Target, the putative pterin-4-alpha-carbinolamine dehydratase of Rickettsia canadensis: MTVLSEKKCIPCEGGVPPLEKKEIDKLLAELQNEWQVNELGHLYKKYKFPNFVKALDFANKIAAIAEQEVHHPNLNISWGVCNVEIWTHKINGLTENDFILAAKIESKI

Starting antibody Fv, with each chain numbered sequentially: VH: EVQLVQSGAEVKKPGESLKISCKGSGYTYTAQFFGWVRQMPGKGLEWMGYIIIHYEIIRYSEKFKVQVTISADKSISTAYLQWSSLKASDTAMYYCARAITLESSSLVLEVWGQGTLVTVSS VL: DIVMTQTPLSLSVTPGQPASISCRSSQSVLNNNGNTVLHWYLQKPGQSPQLLIYEVSNRASGVPDRFSGSGSGTDFTLKISRVEAEDVGVYYCMQSLGGLMTFGQGTKVEIK

Here is the predicted structure of the unmutated complex.
Amino acid sequence: MTVLSEKKCIPCEGGVPPLEKKEIDKLLAELQNEWQVNELGHLYKKYKFPNFVKALDFANKIAAIAEQEVHHPNLNISWGVCNVEIWTHKINGLTENDFILAAKIESKI
Amino acid sequence: EVQLVQSGAEVKKPGESLKISCKGSGYTYTAQFFGWVRQMPGKGLEWMGYIIIHYEIIRYSEKFKVQVTISADKSISTAYLQWSSLKASDTAMYYCARAITLESSSLVLEVWGQGTLVTVSS
Amino acid sequence: DIVMTQTPLSLSVTPGQPASISCRSSQSVLNNNGNTVLHWYLQKPGQSPQLLIYEVSNRASGVPDRFSGSGSGTDFTLKISRVEAEDVGVYYCMQSLGGLMTFGQGTKVEIK
């Protein structure tokens, strides 16, 4: 069994169907760490930090991962907070890539 | 490319049940996200709720959450809007619409069905 | 419970003249990503609504450049620089903050 954080994101050029509830539940269980699917069907987590600089430093680490995987989250940064929202725009939903990105973020904290 | 086709017009009496449908076509590996909008005769648009079929997420407008049931059948790409007991005040045009989330996380109703006219009268 | 208030509710315009529609939200419609989730729809006579402007000022595909949107905070405006016969219909603003949508009352635009 391959750990999510060790997988590679695969370009979503119309060959990857959206995940379904059963698959999402399984991947959430593997991912853990308070990740959830929000009301819009997007993978989401709020990270907290002692101050703004620490939140910004974290966002820069995410940026490096996202560039390497060629799969990018939405980030919202405020004092002591970094909100991370991940979904696959082309399919208006979730793919395994979204969970791979989340797992890589968790592994490199 | 995506099209939404709604079930035909309905004429009902108060107290009867009703289930209307919205079938999506032209999807290519995309999540099926359907919204419902009511338009009473001579009135404006009112959002009723949405369903994200693949994730079993249903969300209602506070006004409508006890008045209607939103459901779907994923195998035929069809969303439903359902009343257990119709009232004369339910007389309206009902639209379904495909919702998408923009990169900004902003939700819009991109593609609309032709509407289903429901008339409830004695 | 975000209330969207449009003014005017009805507008009669000579062809070729400008039109302006106001929309006010009861509270901020800025989402957690810093985007203002305010959109405009047009419902032409006998037709389903169609997306016209998204996120304040972005025209949807196929929408002519005579349509423009602006605003910030709680006050928004849709402008038609030169009204044409095909622009007749009811215009709605809509907010979608947090996935909870509300429409304004609509503004009926007619040719006189």
């Amino acid at each position: 069994m391959t750990v999510l954080s060790e997988k590679k994101c695969i370009p979503c050029e119309g060959g990857v169907p959206p995940l379904e509830k059963k698959e999402i539940d399984k991947l959430l269980a593997e991912l853990q760490n308070e990740w959830q699917v929000n009301e819009l069907g997007h993978l989401y987590k709020k990270y907290k930090f002692p101050n703004f600089v620490k939140a910004l430093d974290f966002a820069n680490k995410i940026a490096a991962i996202a560039e390497q995987e060629v799969h990018h989250p939405n980030l919202n940064i405020s004092w002591g907070v970094c909100n991370v929202e991940i979904w696959t725009h082309k399919i208006n939903g979730l793919t395994e890539n979204d969970f791979i990105l989340a797992a890589k973020i968790e592994s490199k904290i | 490319e995506v099209q939404l086709v709604q079930s035909g017009a309905e004429v009902k009496k108060p107290g009867e049940s009703l289930k209307i449908s919205c079938k999506g076509s032209g999807y290519t590996y995309t999540a099926q996200f359907f919204g419902w909008v009511r338009q009473m005769p001579g009135k404006g648009l009112e959002w009723m709720g949405y369903i994200i079929i693949h994730y079993e997420i249903i969300r209602y407008s506070e006004k409508f959450k006890v008045q209607v049931t939103i459901s779907a059948d994923k195998s035929i790409s069809t969303a439903y809007l359902q009343w257990s007991s119709l009232k004369a005040s339910d007389t309206a045009m009902y639209y379904c619409a495909r919702a998408i989330t923009l990169e900004s996380s902003s939700l819009v109703l991109e593609v609309w069905g032709q509407g289903t006219l429901v008339t409830v009268s004695s | 419970d975000i209330v969207m208030t449009q003014t005017p509710l009805s507008l009669s315009v000579t062809p070729g003249q400008p039109a302006s529609i106001s929309c006010r939200s009861s509270q901020s419609v800025l989402n957690n990503n810093g985007n203002t989730v305010l959109h405009w729809y047009l419902q032409k006579p006998g037709q389903s609504p169609q997306l016209l402007i998204y996120e304040v000022s972005n025209r949807a595909s196929g929408v002519p450049d005579r349509f423009s949107g602006s605003g910030s905070g709680t006050d928004f405006t849709l402008k038609i620089s030169r009204v044409e016969a095909e622009d007749v219909g009811v215009y709605y603003c809509m907010q979608s903050l947090g996935g909870l949508m509300t429409f304004g009352q609509g503004t009926k635009v007619e040719i006189k």

All structures and binding outcomes here are computed predictions, not experimental measurements.

## Variant 1

Q: If VH Tyr29Asn + VL Asn33Tyr were the only difference from the starting design, would binding remain the same?

A: No, it is predicted to increase. In CDR-H1, VH Asn29 keeps the tyrosine's contacts with target Val16 and Pro17 and adds a hydrogen bond to the Gly15 backbone. In CDR-L1, VL Tyr33 still meets target Asn74 and bonds to Glu85, while its larger side chain also rests against Leu75 and Glu85. Either change could explain the gain, and the pair becomes the running best.

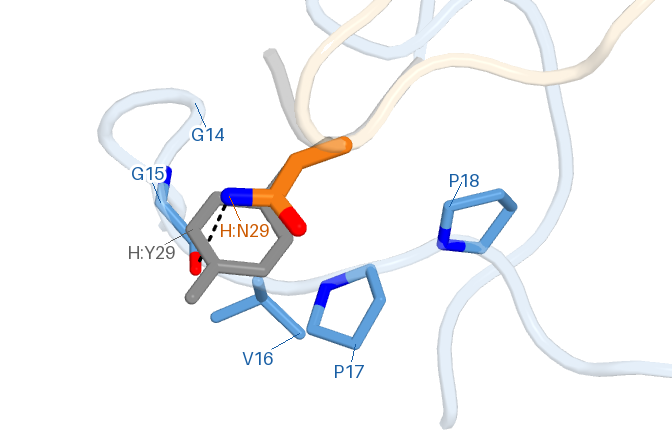
VH Tyr29Asn beside target Gly14 to Pro18, with the old side chain gray, the new one orange and target residues blue. These views use one predicted model apiece and draw its polar contacts as dashes; some don't hold up in repeat predictions, and the text doesn't count them.

## Variant 2

Q: Does the VL Asn32Arg + VL Asn35Thr variant bind more tightly or more loosely than the running best?

A: More tightly, the model predicts. VL Arg32 keeps its backbone hydrogen bond to target Asn76, and its longer side chain reaches Tyr44 to form another. VL position 35 has no lasting contact before or after, so the arginine is the likelier contributor, though it is not tested alone. Both CDR-L1 changes are carried forward.

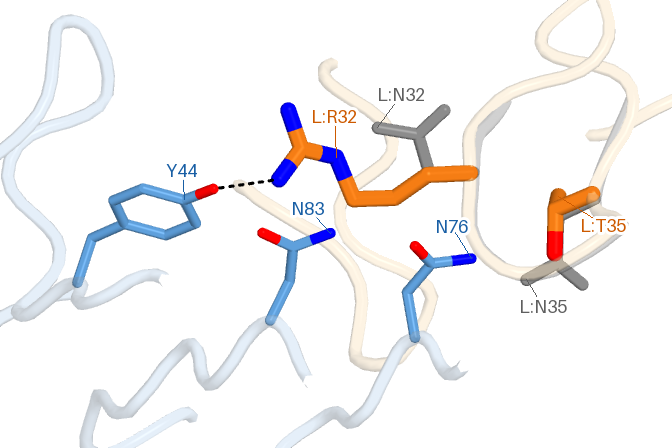
VL Asn32Arg + VL Asn35Thr with target Tyr44, Asn76 and Asn83.

## Variant 3

Q: Would swapping the running best for the VH Thr30Ile + VH Tyr55Leu variant improve binding?

A: No, it is a predicted setback. In CDR-H2, VH Tyr55 lies against target Ile24, Gly41, Gly93 and Leu94 and hydrogen-bonds to the Leu94 backbone. Leucine, shorter and without a hydroxyl, retains only Ile24 and Gly41. VH Ile30 merely grazes target Ile91, where threonine sits snugly. Neither change is kept.

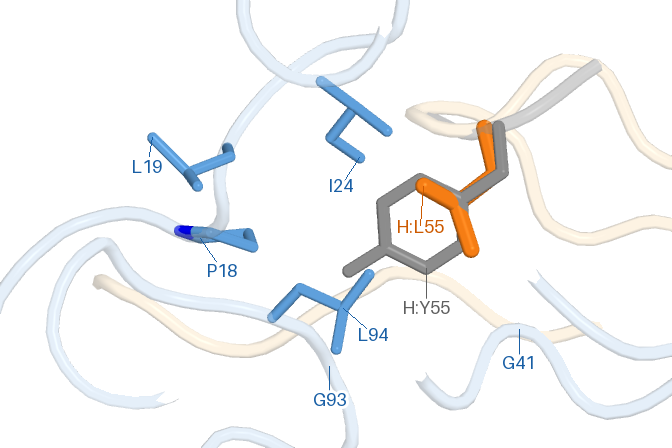
VH Tyr55Leu with target Ile24, Gly41, Gly93 and Leu94.

## Variant 4

Q: If the binder carried VH Tyr50Asn + VL Arg32Asn, would binding get stronger?

A: No, it is expected to weaken greatly. The model cannot place this antibody reliably, so the new contacts are unknown. Asparagine is probably too short to replace the bond from VH Tyr50, in CDR-H2, to the target Glu39 backbone, and the VL reversion removes the arginine that reaches target Tyr44. The running best stands.

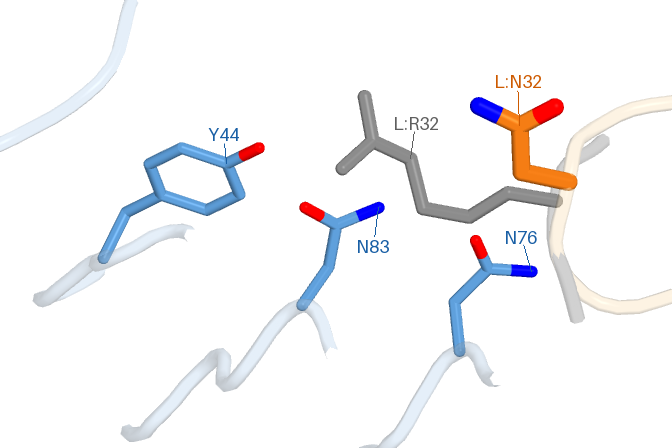
VL Arg32Asn with target Tyr44, Asn76 and Asn83.

## Variant 5

Q: Is it true that VH Tyr55Glu + VH Ala99Glu would leave binding unaffected?

A: No, predicted binding drops sharply, and no dependable complex emerges. A carboxylate plausibly suits the largely nonpolar site of VH Tyr55 poorly. Another may crowd CDR-H3 where the backbone of VH Ala99 bonds to target Asn92. Both changes are dropped.

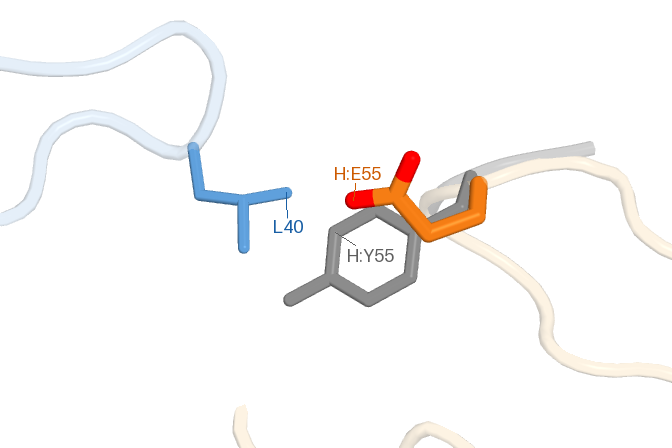
VH Tyr55Glu with target Leu40, the old binder overlaid on the new pose.

## Variant 6

Q: Does VH Arg59His + VL Tyr33Asn cost anything in binding?

A: Yes, much of the predicted binding is lost. In CDR-H2, VH His59 gives up arginine's contact with the acidic target Glu39. VL Asn33 only brushes target Asn74 to Asn76 and no longer bonds to Glu85. Both replacements may lack the necessary reach, although asparagine does make that bond in the starting design. Neither is kept.

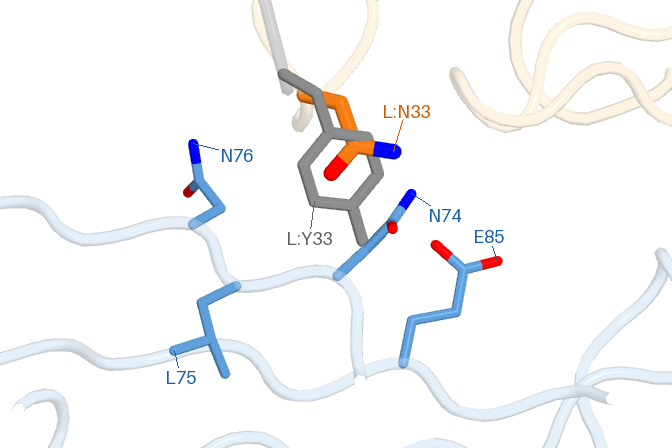
VL Tyr33Asn with target Asn74, Leu75, Asn76 and Glu85.

## Variant 7

Q: If VH Phe33Ile + VL Thr36Asn were the only difference from the running best, would binding remain the same?

A: Yes, it is predicted to stay about the same. In CDR-H1, VH Phe33 only skims target Leu40 and Asn92, and isoleucine skims Asn92 alone. VL position 36, in CDR-L1, makes no stable contact either way. These peripheral locations may explain the tolerance. The running best is unchanged.

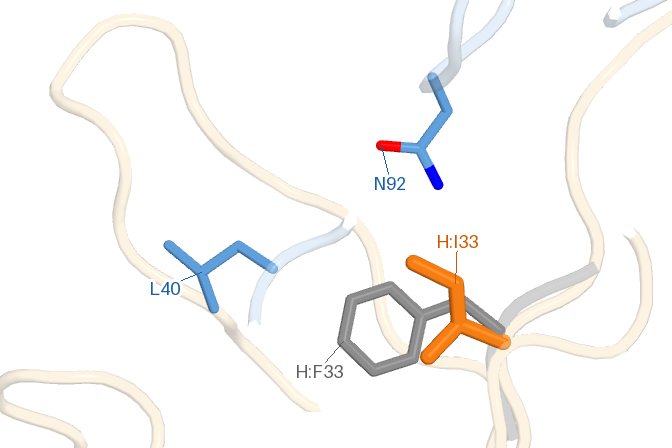
VH Phe33Ile with target Leu40 and Asn92.

## Variant 8

Q: Does the VH His54Gln + VH Tyr55His variant bind more tightly or more loosely than the running best?

A: Far more loosely, by prediction, with no trustworthy placement. In the running best, VH His54 touches target Pro18 and shares a backbone hydrogen bond with Lys21. Glutamine may disturb this, and histidine probably cannot span the site that VH Tyr55 fills. The pair is discarded.

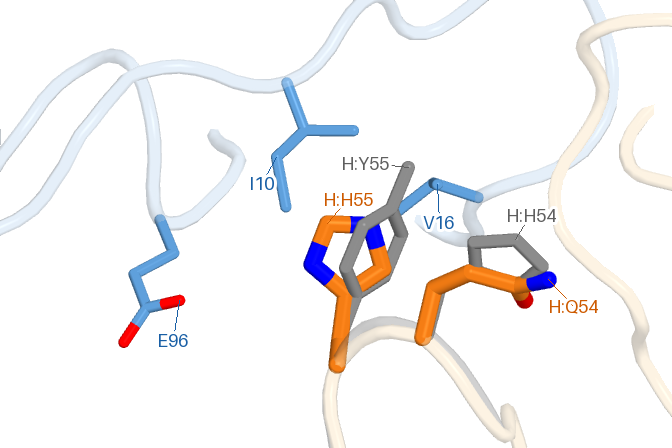
VH His54Gln + VH Tyr55His with target Ile10, Val16 and Glu96, the old binder overlaid on the new pose.

## Variant 9

Q: Would swapping the running best for the VH Glu56Gln + VH Ser105Met variant improve binding?

A: No, the model predicts a setback. In CDR-H2, VH Gln56 still touches target Lys21 but lacks the complementary charge. In CDR-H3, VH Met105 trades serine's hydrogen bond to target Glu85 for packing against His42, Asn74, Glu85 and Trp87. Bonds from VH Glu103 to target Asn74 and VL Arg32 to target Tyr44 also disappear, perhaps through crowding. Neither change is kept.

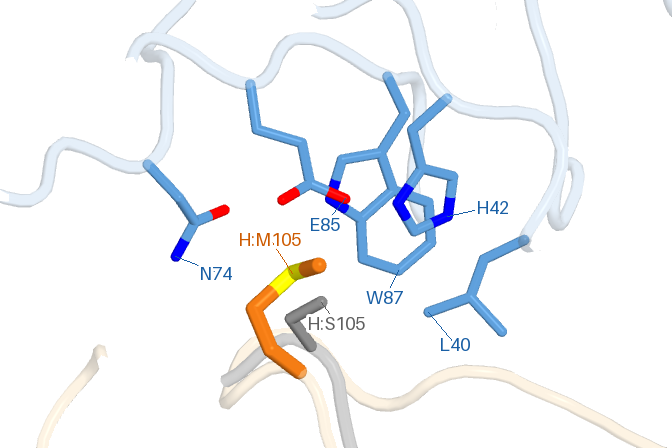
VH Ser105Met with target His42, Asn74, Glu85 and Trp87.

## Variant 10

Q: If the binder carried VH Ile100Asn + VH Glu103Thr, would binding get stronger?

A: No, it is predicted to weaken greatly. VH Asn100 replaces isoleucine's packing against target Asn92 with a backbone hydrogen bond. VH Thr103 loses both the backbone bond to target Asn74 and the contact with His89, and just grazes Trp87. This suggests that CDR-H3 settles differently. The running best stands.

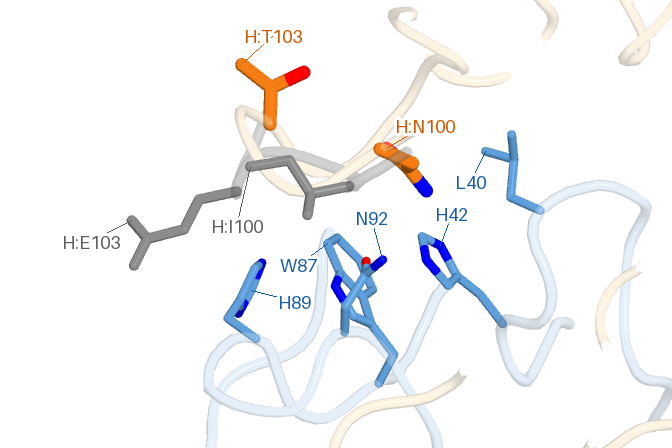
VH Ile100Asn + VH Glu103Thr with target Trp87, His89 and Asn92.

## Variant 11

Q: Is it true that VH His54Asn + VL Arg32Glu would leave binding unaffected?

A: Yes, modelled binding is essentially unaffected. VH Asn54 keeps the backbone bond with target Lys21 and exchanges contact with Pro18 for a hydrogen bond to Glu20. VL Glu32 loses target Tyr44 and puts a negative charge near Glu85. A gain and a loss may cancel, but the pair cannot establish that. Neither change is adopted here.

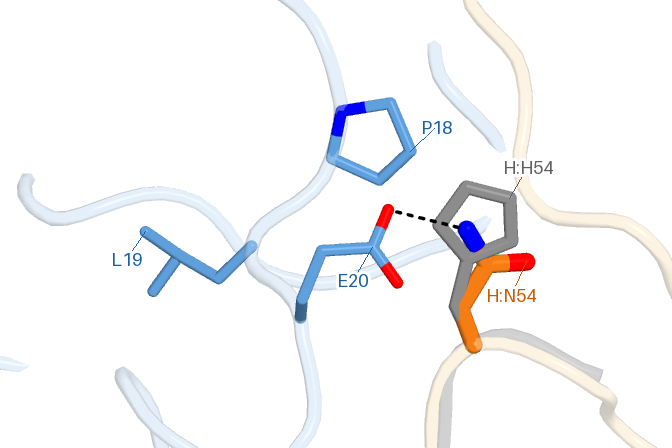
VH His54Asn with target Pro18, Leu19 and Glu20.

## Variant 12

Q: Does VH Thr30Leu + VH Leu102Met cost anything in binding?

A: Yes, predicted binding falls. VH Leu30 still meets target Ile91, and VH position 102, in CDR-H3, stays at the fringe of target Trp87 and His89, so these contacts do not explain the loss. Neighbouring VH Asn29 slips off target Gly15 and Pro17, hinting at a shifted loop. Both changes are dropped.

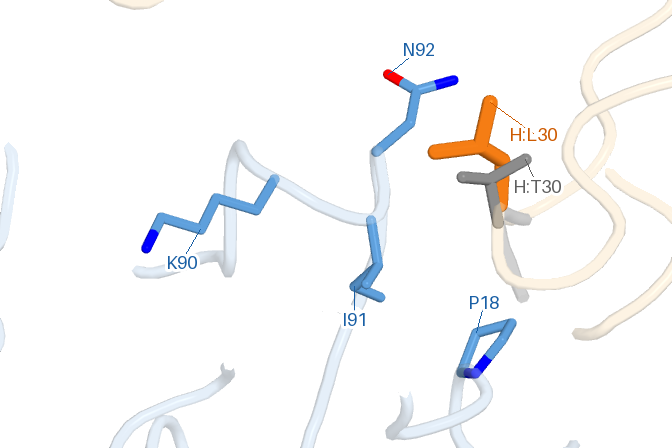
VH Thr30Leu with target Pro18, Lys90, Ile91 and Asn92.

## Variant 13

Q: If VH Tyr55Lys + VH Glu103Tyr were the only difference from the running best, would binding remain the same?

A: No, it is predicted to decrease steeply, and the binding mode becomes uncertain. Lysine brings a flexible, charged chain where a ring lies against target Ile24 and Leu94, while VH Tyr103 may be too bulky beside target His89. Either could be responsible, and neither is kept.

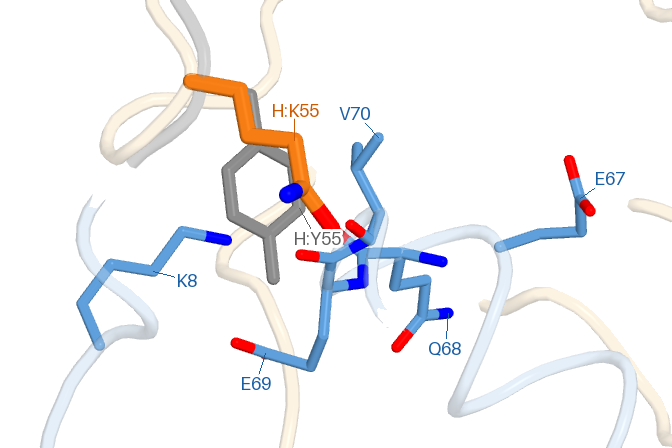
VH Tyr55Lys with target Lys8 and Glu67 to Val70, the old binder overlaid on the new pose.

## Variant 14

Q: Does the VH Ile100His + VH Glu103Leu variant bind more tightly or more loosely than the running best?

A: Much more loosely, according to the model, which finds no convincing arrangement. The original residues hold CDR-H3 against target Asn92, Asn74 and His89. Differently shaped side chains may unseat the loop, though no reliable contacts confirm this. The running best stands.

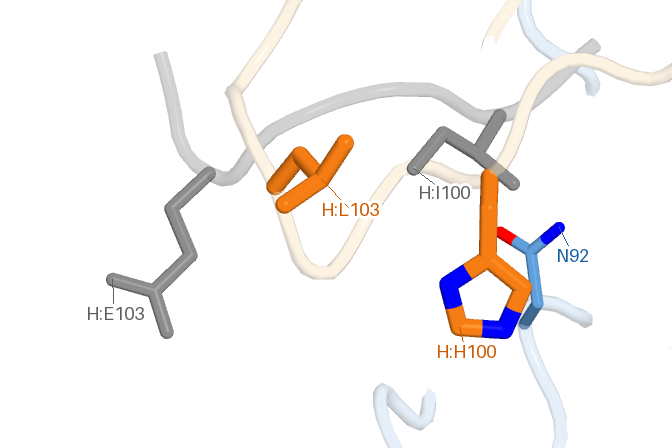
VH Ile100His + VH Glu103Leu with target Asn92, the old binder overlaid on the new pose.

## Variant 15

Q: Would swapping the running best for the VH Thr30Tyr + VH Ser105Val variant improve binding?

A: No, it is a computed setback. VH Val105 touches target Asn74 and Trp87 but has no hydroxyl to offer Glu85. VH Tyr30 stays against target Ile91, while its neighbour VH Asn29 again loses target Gly15 and Pro17. Both effects may contribute, and the pair is discarded.

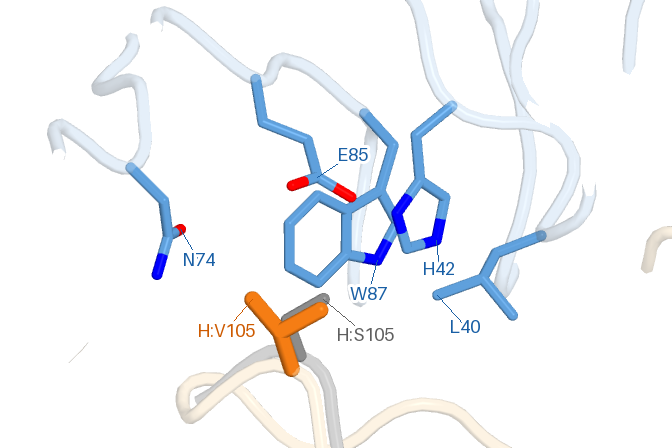
VH Ser105Val with target Asn74, Glu85 and Trp87.

## Variant 16

Q: If the binder carried VH Asn29Val + VH Thr30Trp, would binding get stronger?

A: No, it is expected to weaken greatly. VH Val29, lacking asparagine's amide, lets go of target Gly15 to Pro17. VH Trp30 leaves target Ile91 for Pro17, Pro18 and Glu20, and the backbone bond between VH Ala31 and target Ile91 breaks. CDR-H1 appears displaced, and neither change is kept.

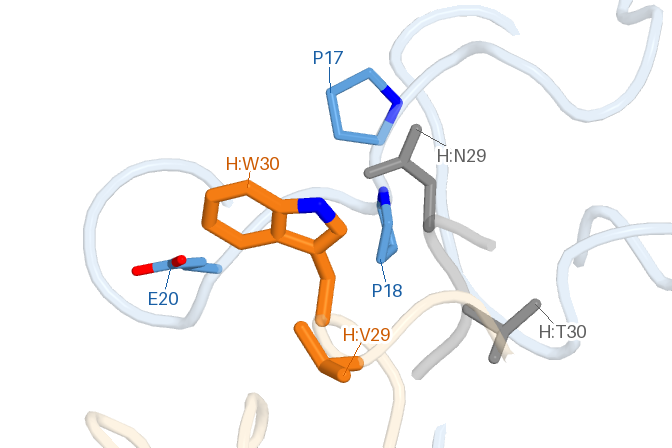
VH Asn29Val + VH Thr30Trp with target Pro17, Pro18 and Glu20, the old binder overlaid on the new pose.

## Variant 17

Q: Is it true that VH Tyr55Gln + VL Tyr33Lys would leave binding unaffected?

A: No, predicted binding drops sharply, leaving no credible pose. Each tyrosine combines broad packing with a hydrogen bond, to target Leu94 and Glu85 respectively. Flexible polar chains probably cannot do both jobs, even though lysine could complement the glutamate's charge. The running best stands.

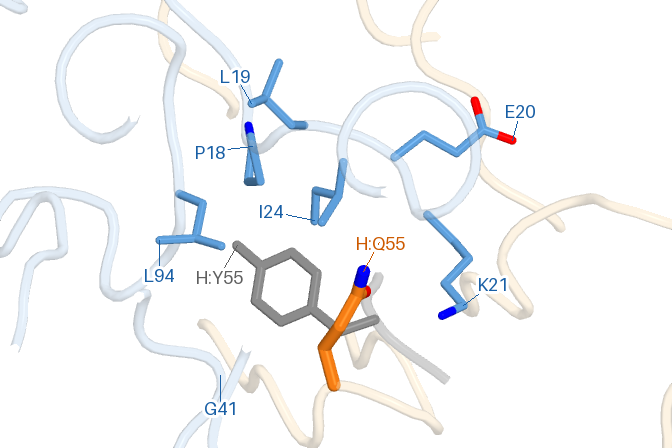
VH Tyr55Gln with target Lys21, Ile24, Gly41 and Leu94.

## Variant 18

Q: Does VH His54Asn + VH Glu103Pro cost anything in binding?

A: No, it gains predicted binding. VH Asn54 again bonds to target Glu20 while keeping the backbone bond with Lys21. VH Pro103 preserves the backbone bond to target Asn74 and the contact with His89, and its ring may steady CDR-H3. Neither change is tested alone, so the credit cannot be divided. Both are carried forward.

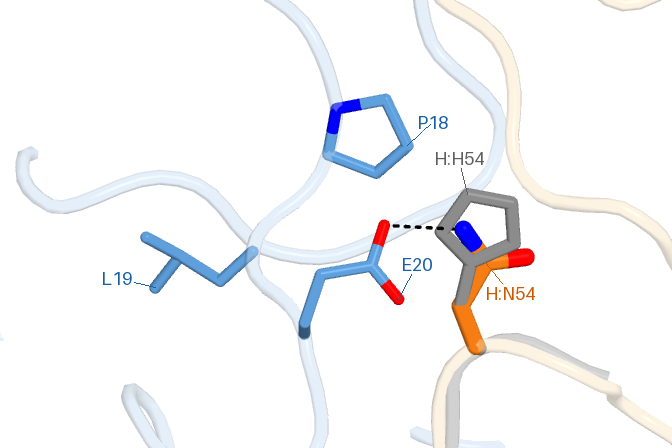
VH His54Asn with target Pro18, Leu19 and Glu20.

## The final design

Variant 18 is the overall best, carrying VH Tyr29Asn + VH His54Asn + VH Glu103Pro + VL Asn32Arg + VL Asn33Tyr + VL Asn35Thr. It is predicted to bind far better than the starting design, with moderate confidence in the modelled interface.

Final sequence: VH: EVQLVQSGAEVKKPGESLKISCKGSGYTNTAQFFGWVRQMPGKGLEWMGYIIINYEIIRYSEKFKVQVTISADKSISTAYLQWSSLKASDTAMYYCARAITLPSSSLVLEVWGQGTLVTVSS VL: DIVMTQTPLSLSVTPGQPASISCRSSQSVLNRYGTTVLHWYLQKPGQSPQLLIYEVSNRASGVPDRFSGSGSGTDFTLKISRVEAEDVGVYYCMQSLGGLMTFGQGTKVEIK

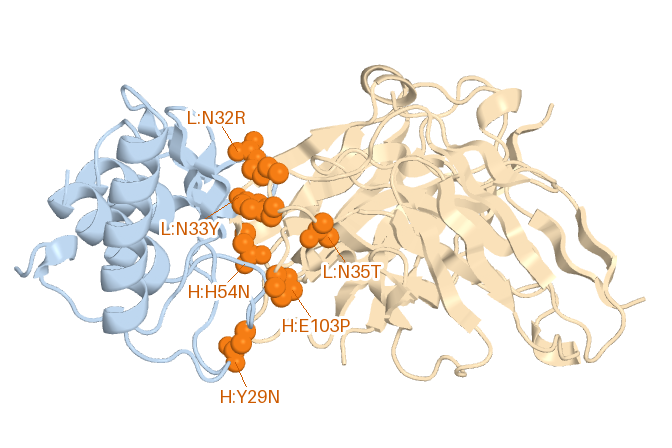
The final complex, with the target pale blue, the binder pale orange and side chains that differ from the start as orange spheres.

## What this target wants

The predictions favor tyrosines that both pack and hydrogen-bond: VH Tyr55 at target Ile24 and Leu94, and VL Tyr33 at target Asn74 to Asn76 and Glu85. They favor small polar side chains at VH 29, 54 and 105, bonding respectively to the target's Gly14 or Gly15 backbone, Glu20 and Glu85. Longer side chains appear useful at VL Arg32, for target Tyr44, and at VH Tyr50 and Arg59, for target Glu39.

They also favor loops that preserve backbone bonds to target Ile91, Asn92 and Asn74, with threonine at VH 30, alanine at 99, isoleucine at 100 and proline or glutamate at 103.

Because the changes come in pairs, lessons about single positions are inferences. Within that limit, the predictions argue against replacing VH Tyr55 or VL Tyr33, enlarging VH Thr30, or trading the hydroxyl of VH Ser105 for hydrophobic bulk.